The target is a bacterial cupin domain-containing protein, possibly one domain of a longer chain. Its site combines a stretch of strands with neighbouring loop and helix residues, and the binder, a nanobody, meets it mainly through CDR3.

Target sequence: MTYTPHEGPPETELQQTETGKRAAGPGWFVVNAREAPWERLEGGGQATLLEPKQHRFEQLGVNVHVLSPGEPSTKYHGESAQEGFLVISGECTLLVEGAERTLRAWDFFHCPAWTHHAIVGAGDGPCAIVMIGHRPDEEIDYPADPAAASYGAAADPPTNSGREAYADWPESAEVAYQEGWLPQVNRG

Starting nanobody: QVQLVESGGGVVQAGGSLRLSCAASGSTGLIKEMAWYRQAPGNVRRLVAAIGTKDGSTNYEDSVRGRFTISRDNAENTVSLQMNSLKPEDTAIYYCNVEYYSDAFQVYVGSWGQGTQVTVSS

Structure prediction before any mutation:
């Protein structure tokens, strides 16, 4: 067999903005989540903005979400893409296909396509979660779910439209990282 | 993550025309669909016209079909609504809306403009 080399992409520089450091191009980069911009949704928590605005990650979406107790990250939904969720710190409630599970740091939720779910912050402080999704992700449904509805996290009526499903949620805003969202590094 | 600014509303006589425009900014590459909705006094907000960003497909409310035309420029950041043969029942606040993918939350959501008043006098 003959070796076939592949060219790697160049490094993309981070650009400092009012809310954090954000890559502007399609190449590779490293950013600390505490230095990235975040998107805040009042009542629905906040999540990192890691992807360049004009150069989405092509195969995997990856974000860090932080939820206060009672905050849902999304409406209850299922989608054509596989997802994975790793809890980094704190506690959350997973609502999934009629079941309810308490998740805590280092619990992993494997979410195959069309698994209907919502994640809601729990416990007495923030919950930090890495959320990973396959791309493309072009089909979604938002069914009714009584448990999710109790958190304001279910569409009524059921729909396949995000515009309709989220019509009752406030619009989000871009914000800088706020201390206390993510665990501190020990200096032991 | 997507901000919208409408313009072009105003007062016009029945049978007249108006052109509404909406400029999108922010993460505009994630927009799946752009639309105009309207809300008449005492009524709920309803779809008027929509245009898909992938294939340019359009959808119109029956009462405006043949009179209104939604279009999107080649830069893909502006949507317009050409409103011809206006009737008094077209009087409403017109809202620009986009459906876009939120990378942060990894779901499709909507974003709304502030609205622009259209008043059609008989």
């Amino acid at each position: 067999m003959t070796y076939t080399p592949h060219e790697g992409p160049p490094e993309t520089e981070l650009q400092q903005t009012e809310t954090g450091k954000r890559a502007a191009g399609p190449g590779w980069f490293v950013v600390n989540a505490r230095e990235a911009p975040w998107e805040r949704l009042e009542g629905g928590g906040q999540a990192t903005l890691l992807e360049p605005k004009q150069h989405r990650f092509e195969q995997l979406g990856v974000n860090v979400h932080v939820l206060s107790p009672g905050e849902p990250s999304t409406k209850y939904h299922g989608e054509s893409a596989q997802e994975g969720f790793l809890v980094i710190s704190g506690e959350c409630t997973l609502l999934v296909e009629g079941a309810e599970r308490t998740l805590r740091a280092w619990d992993f939720f494997h979410c195959p396509a069309w698994t209907h779910h919502a994640i809601v912050g729990a416990g007495d402080g923030p919950c930090a979660i890495v959320m990973i999704g396959h791309r493309p992700d072009e089909e979604i449904d938002y069914p009714a779910d009584p448990a999710a509805a109790s958190y304001g996290a279910a569409a009524d009526p059921p729909t396949n439209s995000g515009r309709e499903a989220y019509a009752d949620w406030p619009e989000s805003a871009e914000v800088a990282y706020q201390e206390g969202w993510l665990p501190q590094v020990n200096r032991g | 993550q997507v901000q919208l600014v409408e313009s072009g509303g105003g007062v016009v006589q029945a049978g007249g025309s108006l052109r509404l425009s909406c400029a999108a900014s922010g993460s505009t590459g994630l927009i799946k669909e752009m639309a105009w909705y309207r809300q008449a006094p005492g009524n709920v907000r309803r779809l008027v016209a929509a245009i898909g960003t992938k294939d340019g497909s359009t959808n119109y409310e029956d009462s405006v079909r043949g009179r209104f035309t939604i279009s999107r420029d080649n830069a893909e950041n502006t949507v317009s609504l050409q409103m011809n043969s206006l009737k008094p029942e077209d009087t409403a606040i017109y809202y620009c809306n986009v459906e876009y993918y939120s990378d942060a939350f990894q779901v499709y959501v909507g974003s709304w403009g502030q609205g622009t008043q259209v008043t059609v006098s008989s």

All structures and binding outcomes here are computed, not measured. Numbering runs sequentially along each chain and follows no antibody scheme. Each mutant is made from, and compared with, the best design so far, called the incumbent. Edits are always in the binder, in CDR3 unless noted.

Gly26 in CDR1 grazes the target's Gln54, and Tyr101 packs on its Arg56. Do Gly26→Asp and Tyr101→Ile cost us anything in binding?

Result: Yes, predicted binding falls, and the starting design stays. No reliable pose emerges. Isoleucine may be a poor substitute for a ring lying against arginine, but either edit could be responsible.

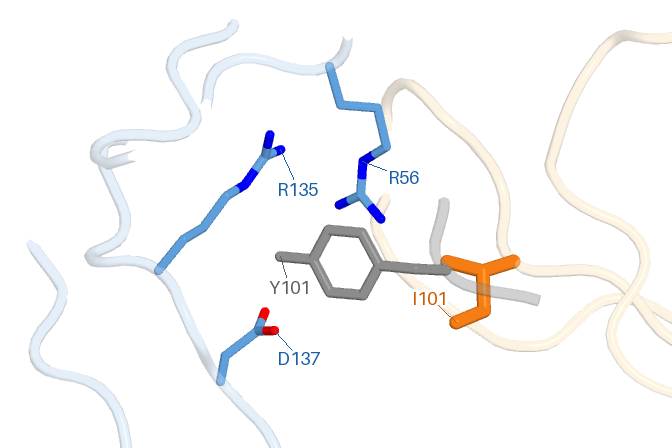
Tyr101→Ile beside the target's Arg56, Arg135 and Asp137, with the old side chain gray, the new one orange and target residues blue. Throughout, dashed lines are the polar contacts of just the one model drawn; the text goes by what most predictions agree on, which may be fewer bonds.

Leu30 in CDR1 packs on the target's Arg56, and Val98 brushes its Arg163. Glu99 forms a salt bridge with that arginine and hydrogen-bonds to the target's Gly162 backbone. What would you expect Leu30→Thr, Val98→Ile and Glu99→Ser to do?

Result: Probably weaken binding, so they are dropped. The model cannot place this mutant with confidence. Losing the acid beside Arg163 is a plausible cause, though it is not tested alone.

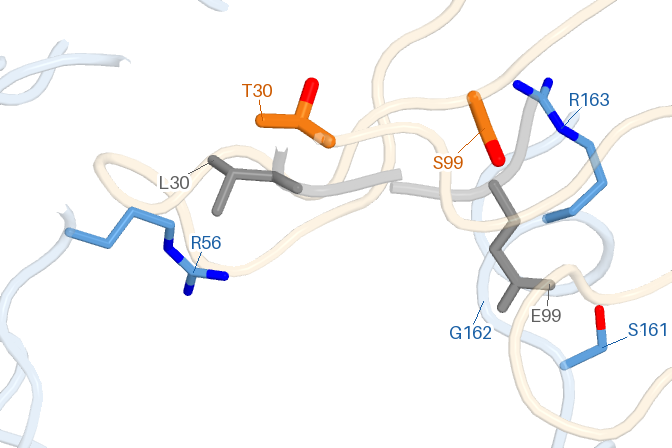
Glu99→Ser and Leu30→Thr with the target's Arg56, Ser161, Gly162 and Arg163.

Gly29 in CDR1 skims the target's Gln54. Ala104 packs on the target's Glu39 and Ala47, its backbone bonded to His65, and Ser111 hydrogen-bonds to the target's Glu171. Should we prioritize Gly29→Phe, Ala104→Tyr and Ser111→His?

Result: Yes, predicted binding rises, and this mutant becomes the incumbent. The pose shifts. Tyr104 also covers the target's Leu41, Gly45 and Gln46, His111 both bonds to and packs on Glu171, and Phe29 finds no steady partner. Broader packing may explain the gain, but the credit cannot be divided.

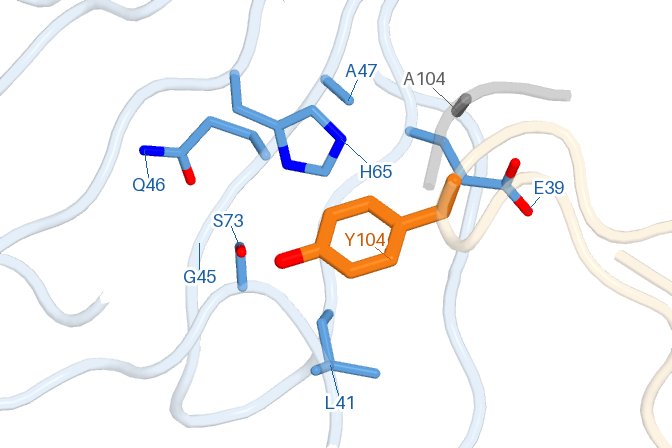
Ala104→Tyr among the target's Glu39, Leu41, Gly45, Gln46, Ala47 and His65.

Tyr104 lies across that strand patch, while Tyr108 only brushes the target's Gly162 and Arg163. Were the binder to carry Tyr104→Ala and Tyr108→His, how would it fare?

Result: Likely worse than the incumbent, which stays. In a shifted pose, Ala104 covers less but makes backbone hydrogen bonds to the target's Asn63 and His65, and His108 remains peripheral. The loss could come from either position.

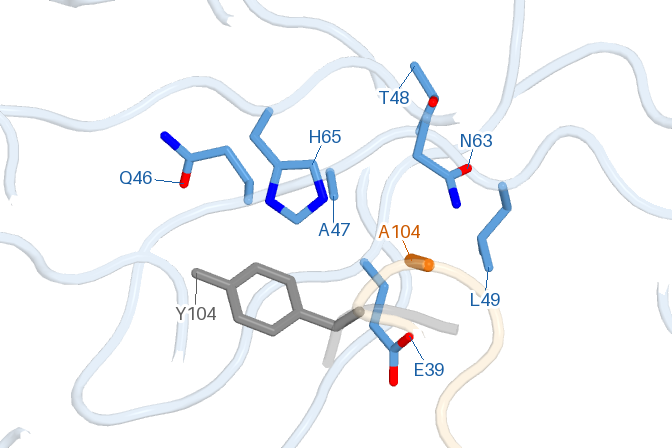
Tyr104→Ala near the target's Glu39, Ala47, Leu49, Asn63 and His65.

Asn97 hydrogen-bonds to and packs on the target's Arg163. Phe105 sits against the target's Leu41, Thr74, Tyr166 and Trp169. What verdict would you give Asn97→Pro with Phe105→Val?

Result: Very unfavourable; predicted binding drops sharply, and no trustworthy pose is found. Proline lacks the amide and constrains the backbone, while valine offers much less nonpolar surface, so both could contribute.

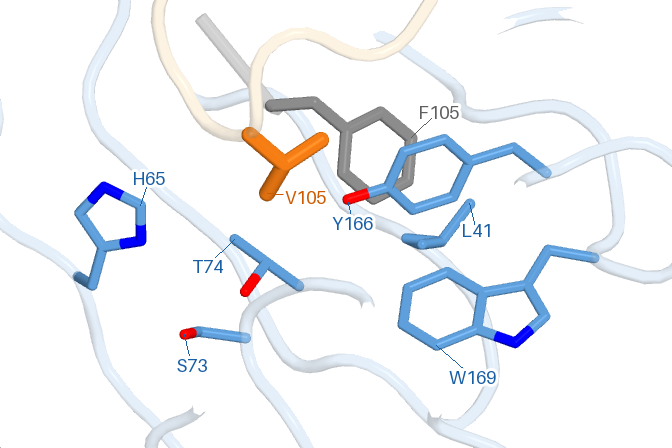
Phe105→Val with the target's Leu41, Thr74, Tyr166 and Trp169.

Tyr101 packs on the target's Arg56 and bonds to its Arg135. Asp103 pairs with the target's Arg22 and touches Leu49, but lies near the like-charged Glu39. Gln106 makes only glancing contacts. Is there a binding cost to Tyr101→Asp, Asp103→Tyr and Gln106→Asn?

Result: Yes, a large predicted one, and the incumbent stands. With no dependable pose, the cause is uncertain, although this is another mutant that gives up the ring at 101.

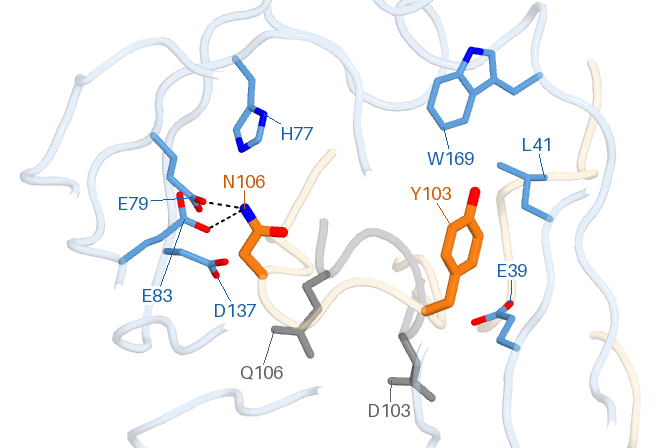
Asp103→Tyr and Gln106→Asn with target residues including Glu39, Leu41, Asp137 and Trp169.

Phe105 still rests on the target's Leu41, Thr74, Tyr166 and Trp169. What would you expect from Phe105→Ser alone?

Result: Probably weaker binding, so phenylalanine stays. Of those partners, serine keeps only Tyr166, and new contacts by the binder's Tyr104 and Val107 apparently do not compensate. This largely nonpolar surface seems to need a bulky hydrophobic side chain.

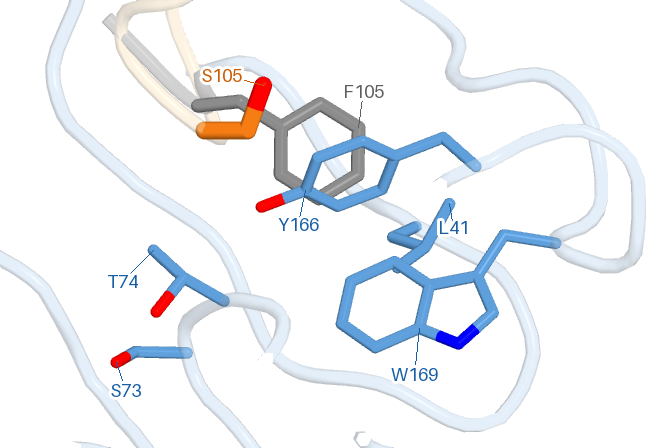
Phe105→Ser beside the target's Leu41, Ser73, Thr74, Tyr166 and Trp169.

Tyr104 packs on the target's Glu39, Leu41, Gly45, Gln46, Ala47 and His65. Does Tyr104→Ile deserve priority?

Result: Not particularly; predicted binding is about the same, and tyrosine is kept. Isoleucine gives up Leu41 and Gly45 but holds the rest, which suggests that neither the ring nor its hydroxyl is essential.

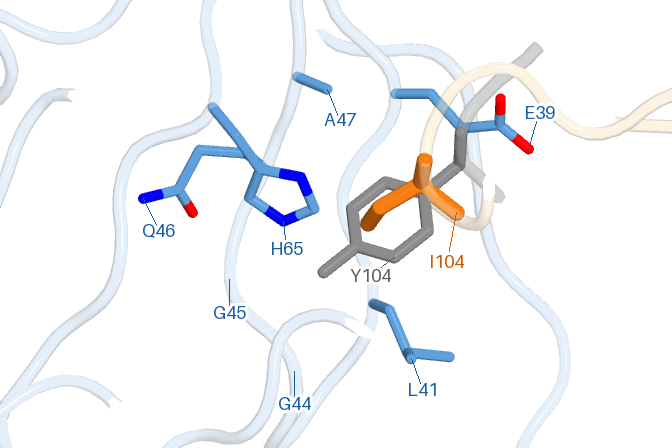
Tyr104→Ile against the target's Glu39, Leu41, Gln46, Ala47 and His65.

With Tyr104 on that same patch, how would a binder carrying Tyr104→Trp compare?

Result: Likely worse, so the incumbent is unchanged. Tryptophan reaches the target's Gly44 and hydrogen-bonds to its His65, but leaves Glu39. The binder's Asp103 also loses the target's Leu49, and Tyr101 switches partners from Arg135 to Asp137. The larger ring may unsettle its neighbours in the loop.

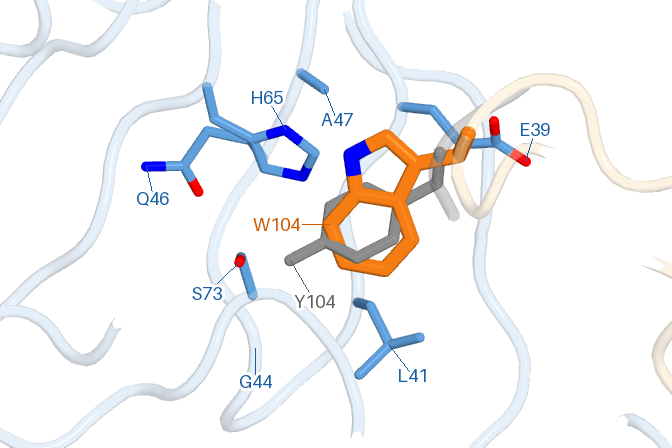
Tyr104→Trp with the target's Glu39, Leu41, Gly44, Gln46, Ala47 and His65.

Asp103 has its salt bridge to the target's Arg22, with Leu49 and the acidic Glu39 close by, and Tyr104 covers the strand patch. What is your verdict on Asp103→Leu with Tyr104→Ala?

Result: Favourable; predicted binding goes up, and both edits enter the incumbent. The pose shifts, with Leu103 packing on the target's Glu51 and Arg56, and the backbones of 103 and 104 bonding to its Asn63. In CDR1, Phe29 now packs on the target's His55 and Arg56, and Ser27 bonds to the backbone of its Lys53.

Since Tyr104→Ala fared worse when paired with Tyr108→His, leucine is the likelier source of the gain, though it is not isolated. It plausibly removes repulsion from nearby target acids while adding packing.

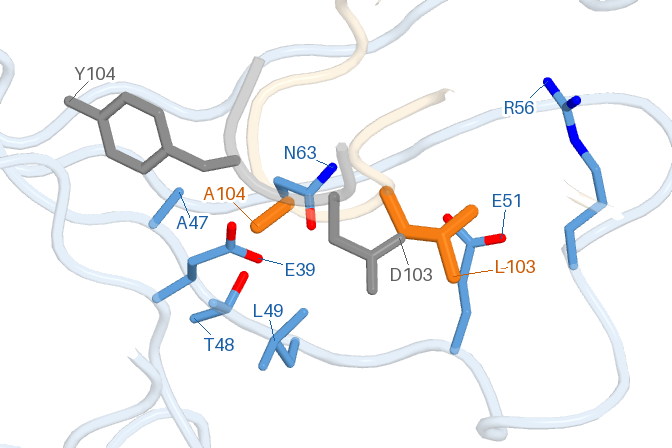
Asp103→Leu and Tyr104→Ala near the target's Glu39, Ala47, Leu49, Glu51, Arg56 and Asn63.

Ser102 makes only faint contact with the target's Glu39. Does Ser102→Asn cost any binding?

Result: No, it brings a large predicted gain and is carried forward. Asn102 hydrogen-bonds to the target's Glu39 and Ser172. Its longer amide side chain probably reaches partners that serine cannot, outweighing a little lost packing at binder positions 104 and 105.

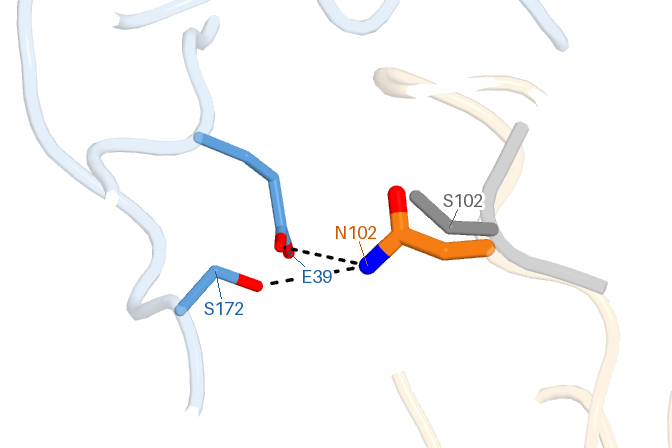
Ser102→Asn with the target's Glu39 and Ser172.

Tyr101 now packs on the target's Arg56 and Asp137 and hydrogen-bonds to the latter. What do you expect Tyr101→Ala to do?

Result: Probably weaken binding greatly, so tyrosine stays. This edit alone leaves the model without a credible pose. The ring and hydroxyl likely anchor the loop together, consistent with the earlier mutants carrying isoleucine or aspartate here.

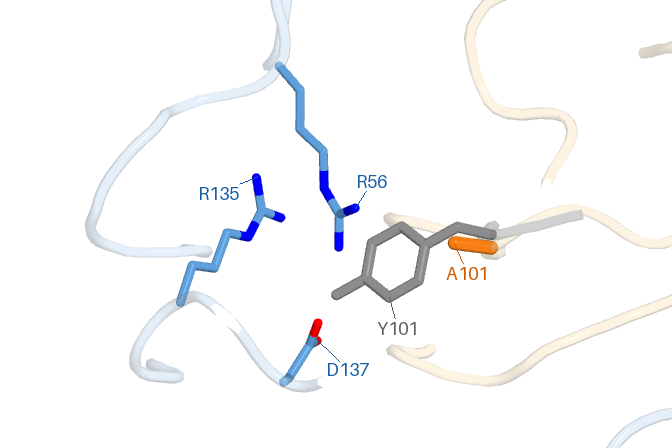
Tyr101→Ala beside the target's Arg56, Arg135 and Asp137.

Leu103 packs on the target's Leu49 and Glu51, and Phe105 now lies on its Glu39, Leu41, Gly45, Gln46 and Ala47. Should we prioritize Leu103→Gln with Phe105→Val?

Result: No, predicted binding falls steeply, and the pair is discarded. Gln103 keeps the packing and adds hydrogen bonds, but the pose shifts. Val105 ends up on the target's Leu41, Thr74 and Tyr166, and Ser27 and Phe29 in CDR1 lose contacts. The serine mutant makes the missing ring at 105 a suspect, without clearing glutamine.

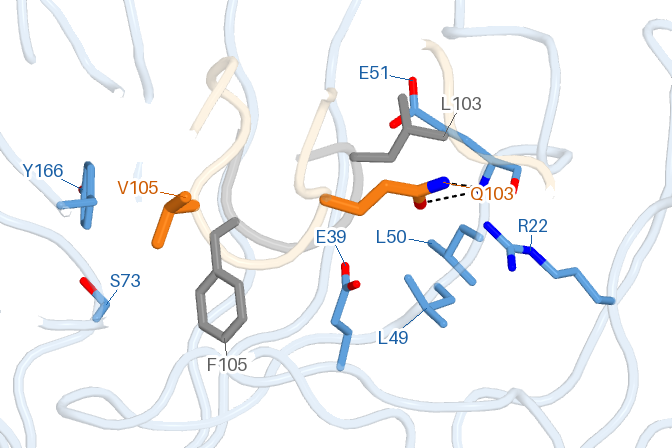
Leu103→Gln and Phe105→Val with target residues including Glu39, Leu49, Glu51 and Tyr166.

Tyr108 lightly touches the target's Tyr142, Gly162, Arg163 and Tyr166. How would the binder fare with Tyr108→Arg?

Result: Likely far worse, and tyrosine is retained. Arg108 is just as peripheral, so its direct contacts do not explain the drop. CDR1 rearranges, with Ser27 and Phe29 losing contacts. Tyrosine may support the loop's shape, or a positive charge may sit badly near Arg163.

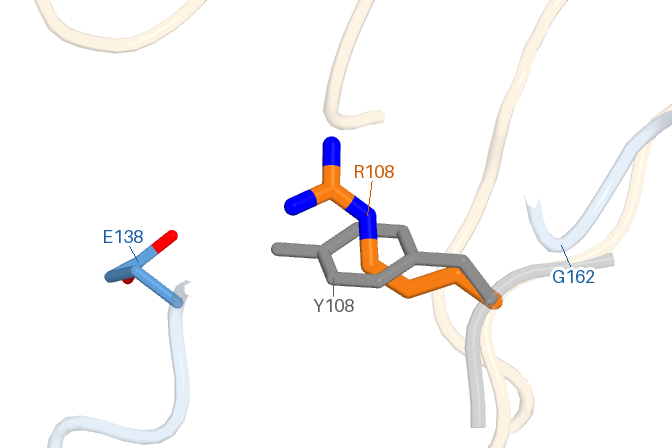
Tyr108→Arg with the target's Glu138 and Gly162.

Glu99 hydrogen-bonds to the target's backbone at Gly162 and Arg163. Ala104 packs on the target's Glu39 and Ala47, with backbone bonds to Asn63 and His65, and His111 engages the target's Glu171. What verdict do Glu99→Trp, Ala104→Tyr and His111→Asn earn?

Result: Strongly unfavourable in the prediction, with no convincing pose, so the incumbent remains. Tyrosine at 104 was accommodated earlier, albeit in another pose. A bulky indole replacing the acid beside Arg163 is a reasonable suspect, but no edit is isolated.

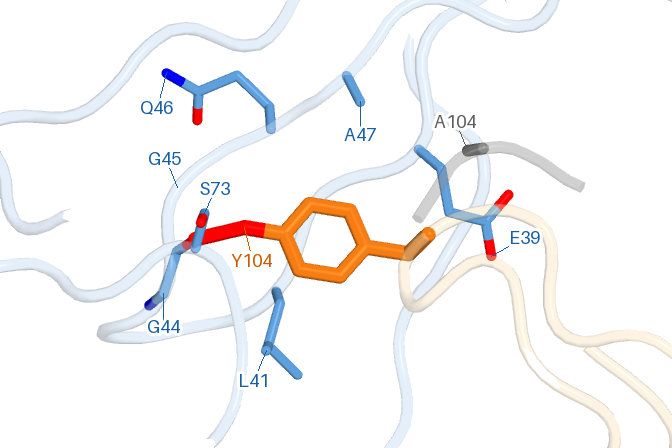
Ala104→Tyr near the target's Glu39, Leu41, Gly45, Gln46 and Ala47.

The best design overall carries Gly29→Phe, Ser102→Asn, Asp103→Leu and Ser111→His, with position 104 back at alanine. It is predicted to bind far better than the start, through a confidently modelled interface.

Final nanobody: QVQLVESGGGVVQAGGSLRLSCAASGSTFLIKEMAWYRQAPGNVRRLVAAIGTKDGSTNYEDSVRGRFTISRDNAENTVSLQMNSLKPEDTAIYYCNVEYYNLAFQVYVGHWGQGTQVTVSS

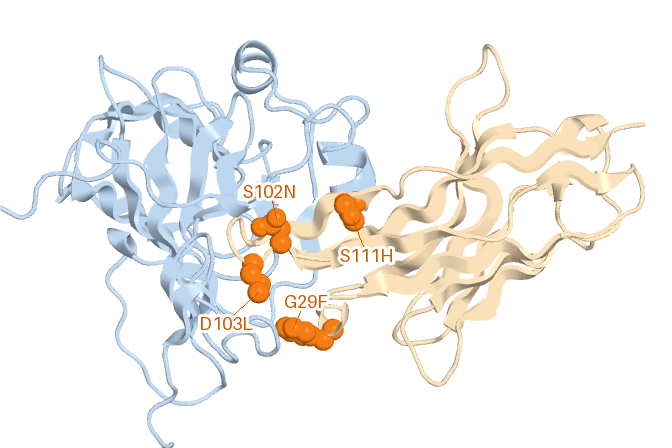
The whole final complex, with the target pale blue, the binder pale orange and side chains that differ from the start as orange spheres.

For this target, the predictions favor a CDR3 with tyrosine at 101 against the target's Arg56 and Asp137, an amide at 102 reaching its Glu39 and Ser172, and a large hydrophobic ring at 105 beside its Leu41. Tyrosine at 108 is also preferred, despite its slight contact. Single edits support each of these choices.

On less direct evidence, they favor leucine at 103 by the target's Leu49 and Glu51, with alanine at 104 and the backbone of both bonded to the target's strand. The binder's Glu33, Asn97 and Glu99 supply acidic and polar groups around the target's Arg163, while Phe29 packs on the target's Gln54 to Arg56 and His111 meets its Glu171. The predictions argue against shrinking 101 or 105, tryptophan at 104 and arginine at 108, and, more tentatively, against an acid at 103 or removing the polar partners of Arg163.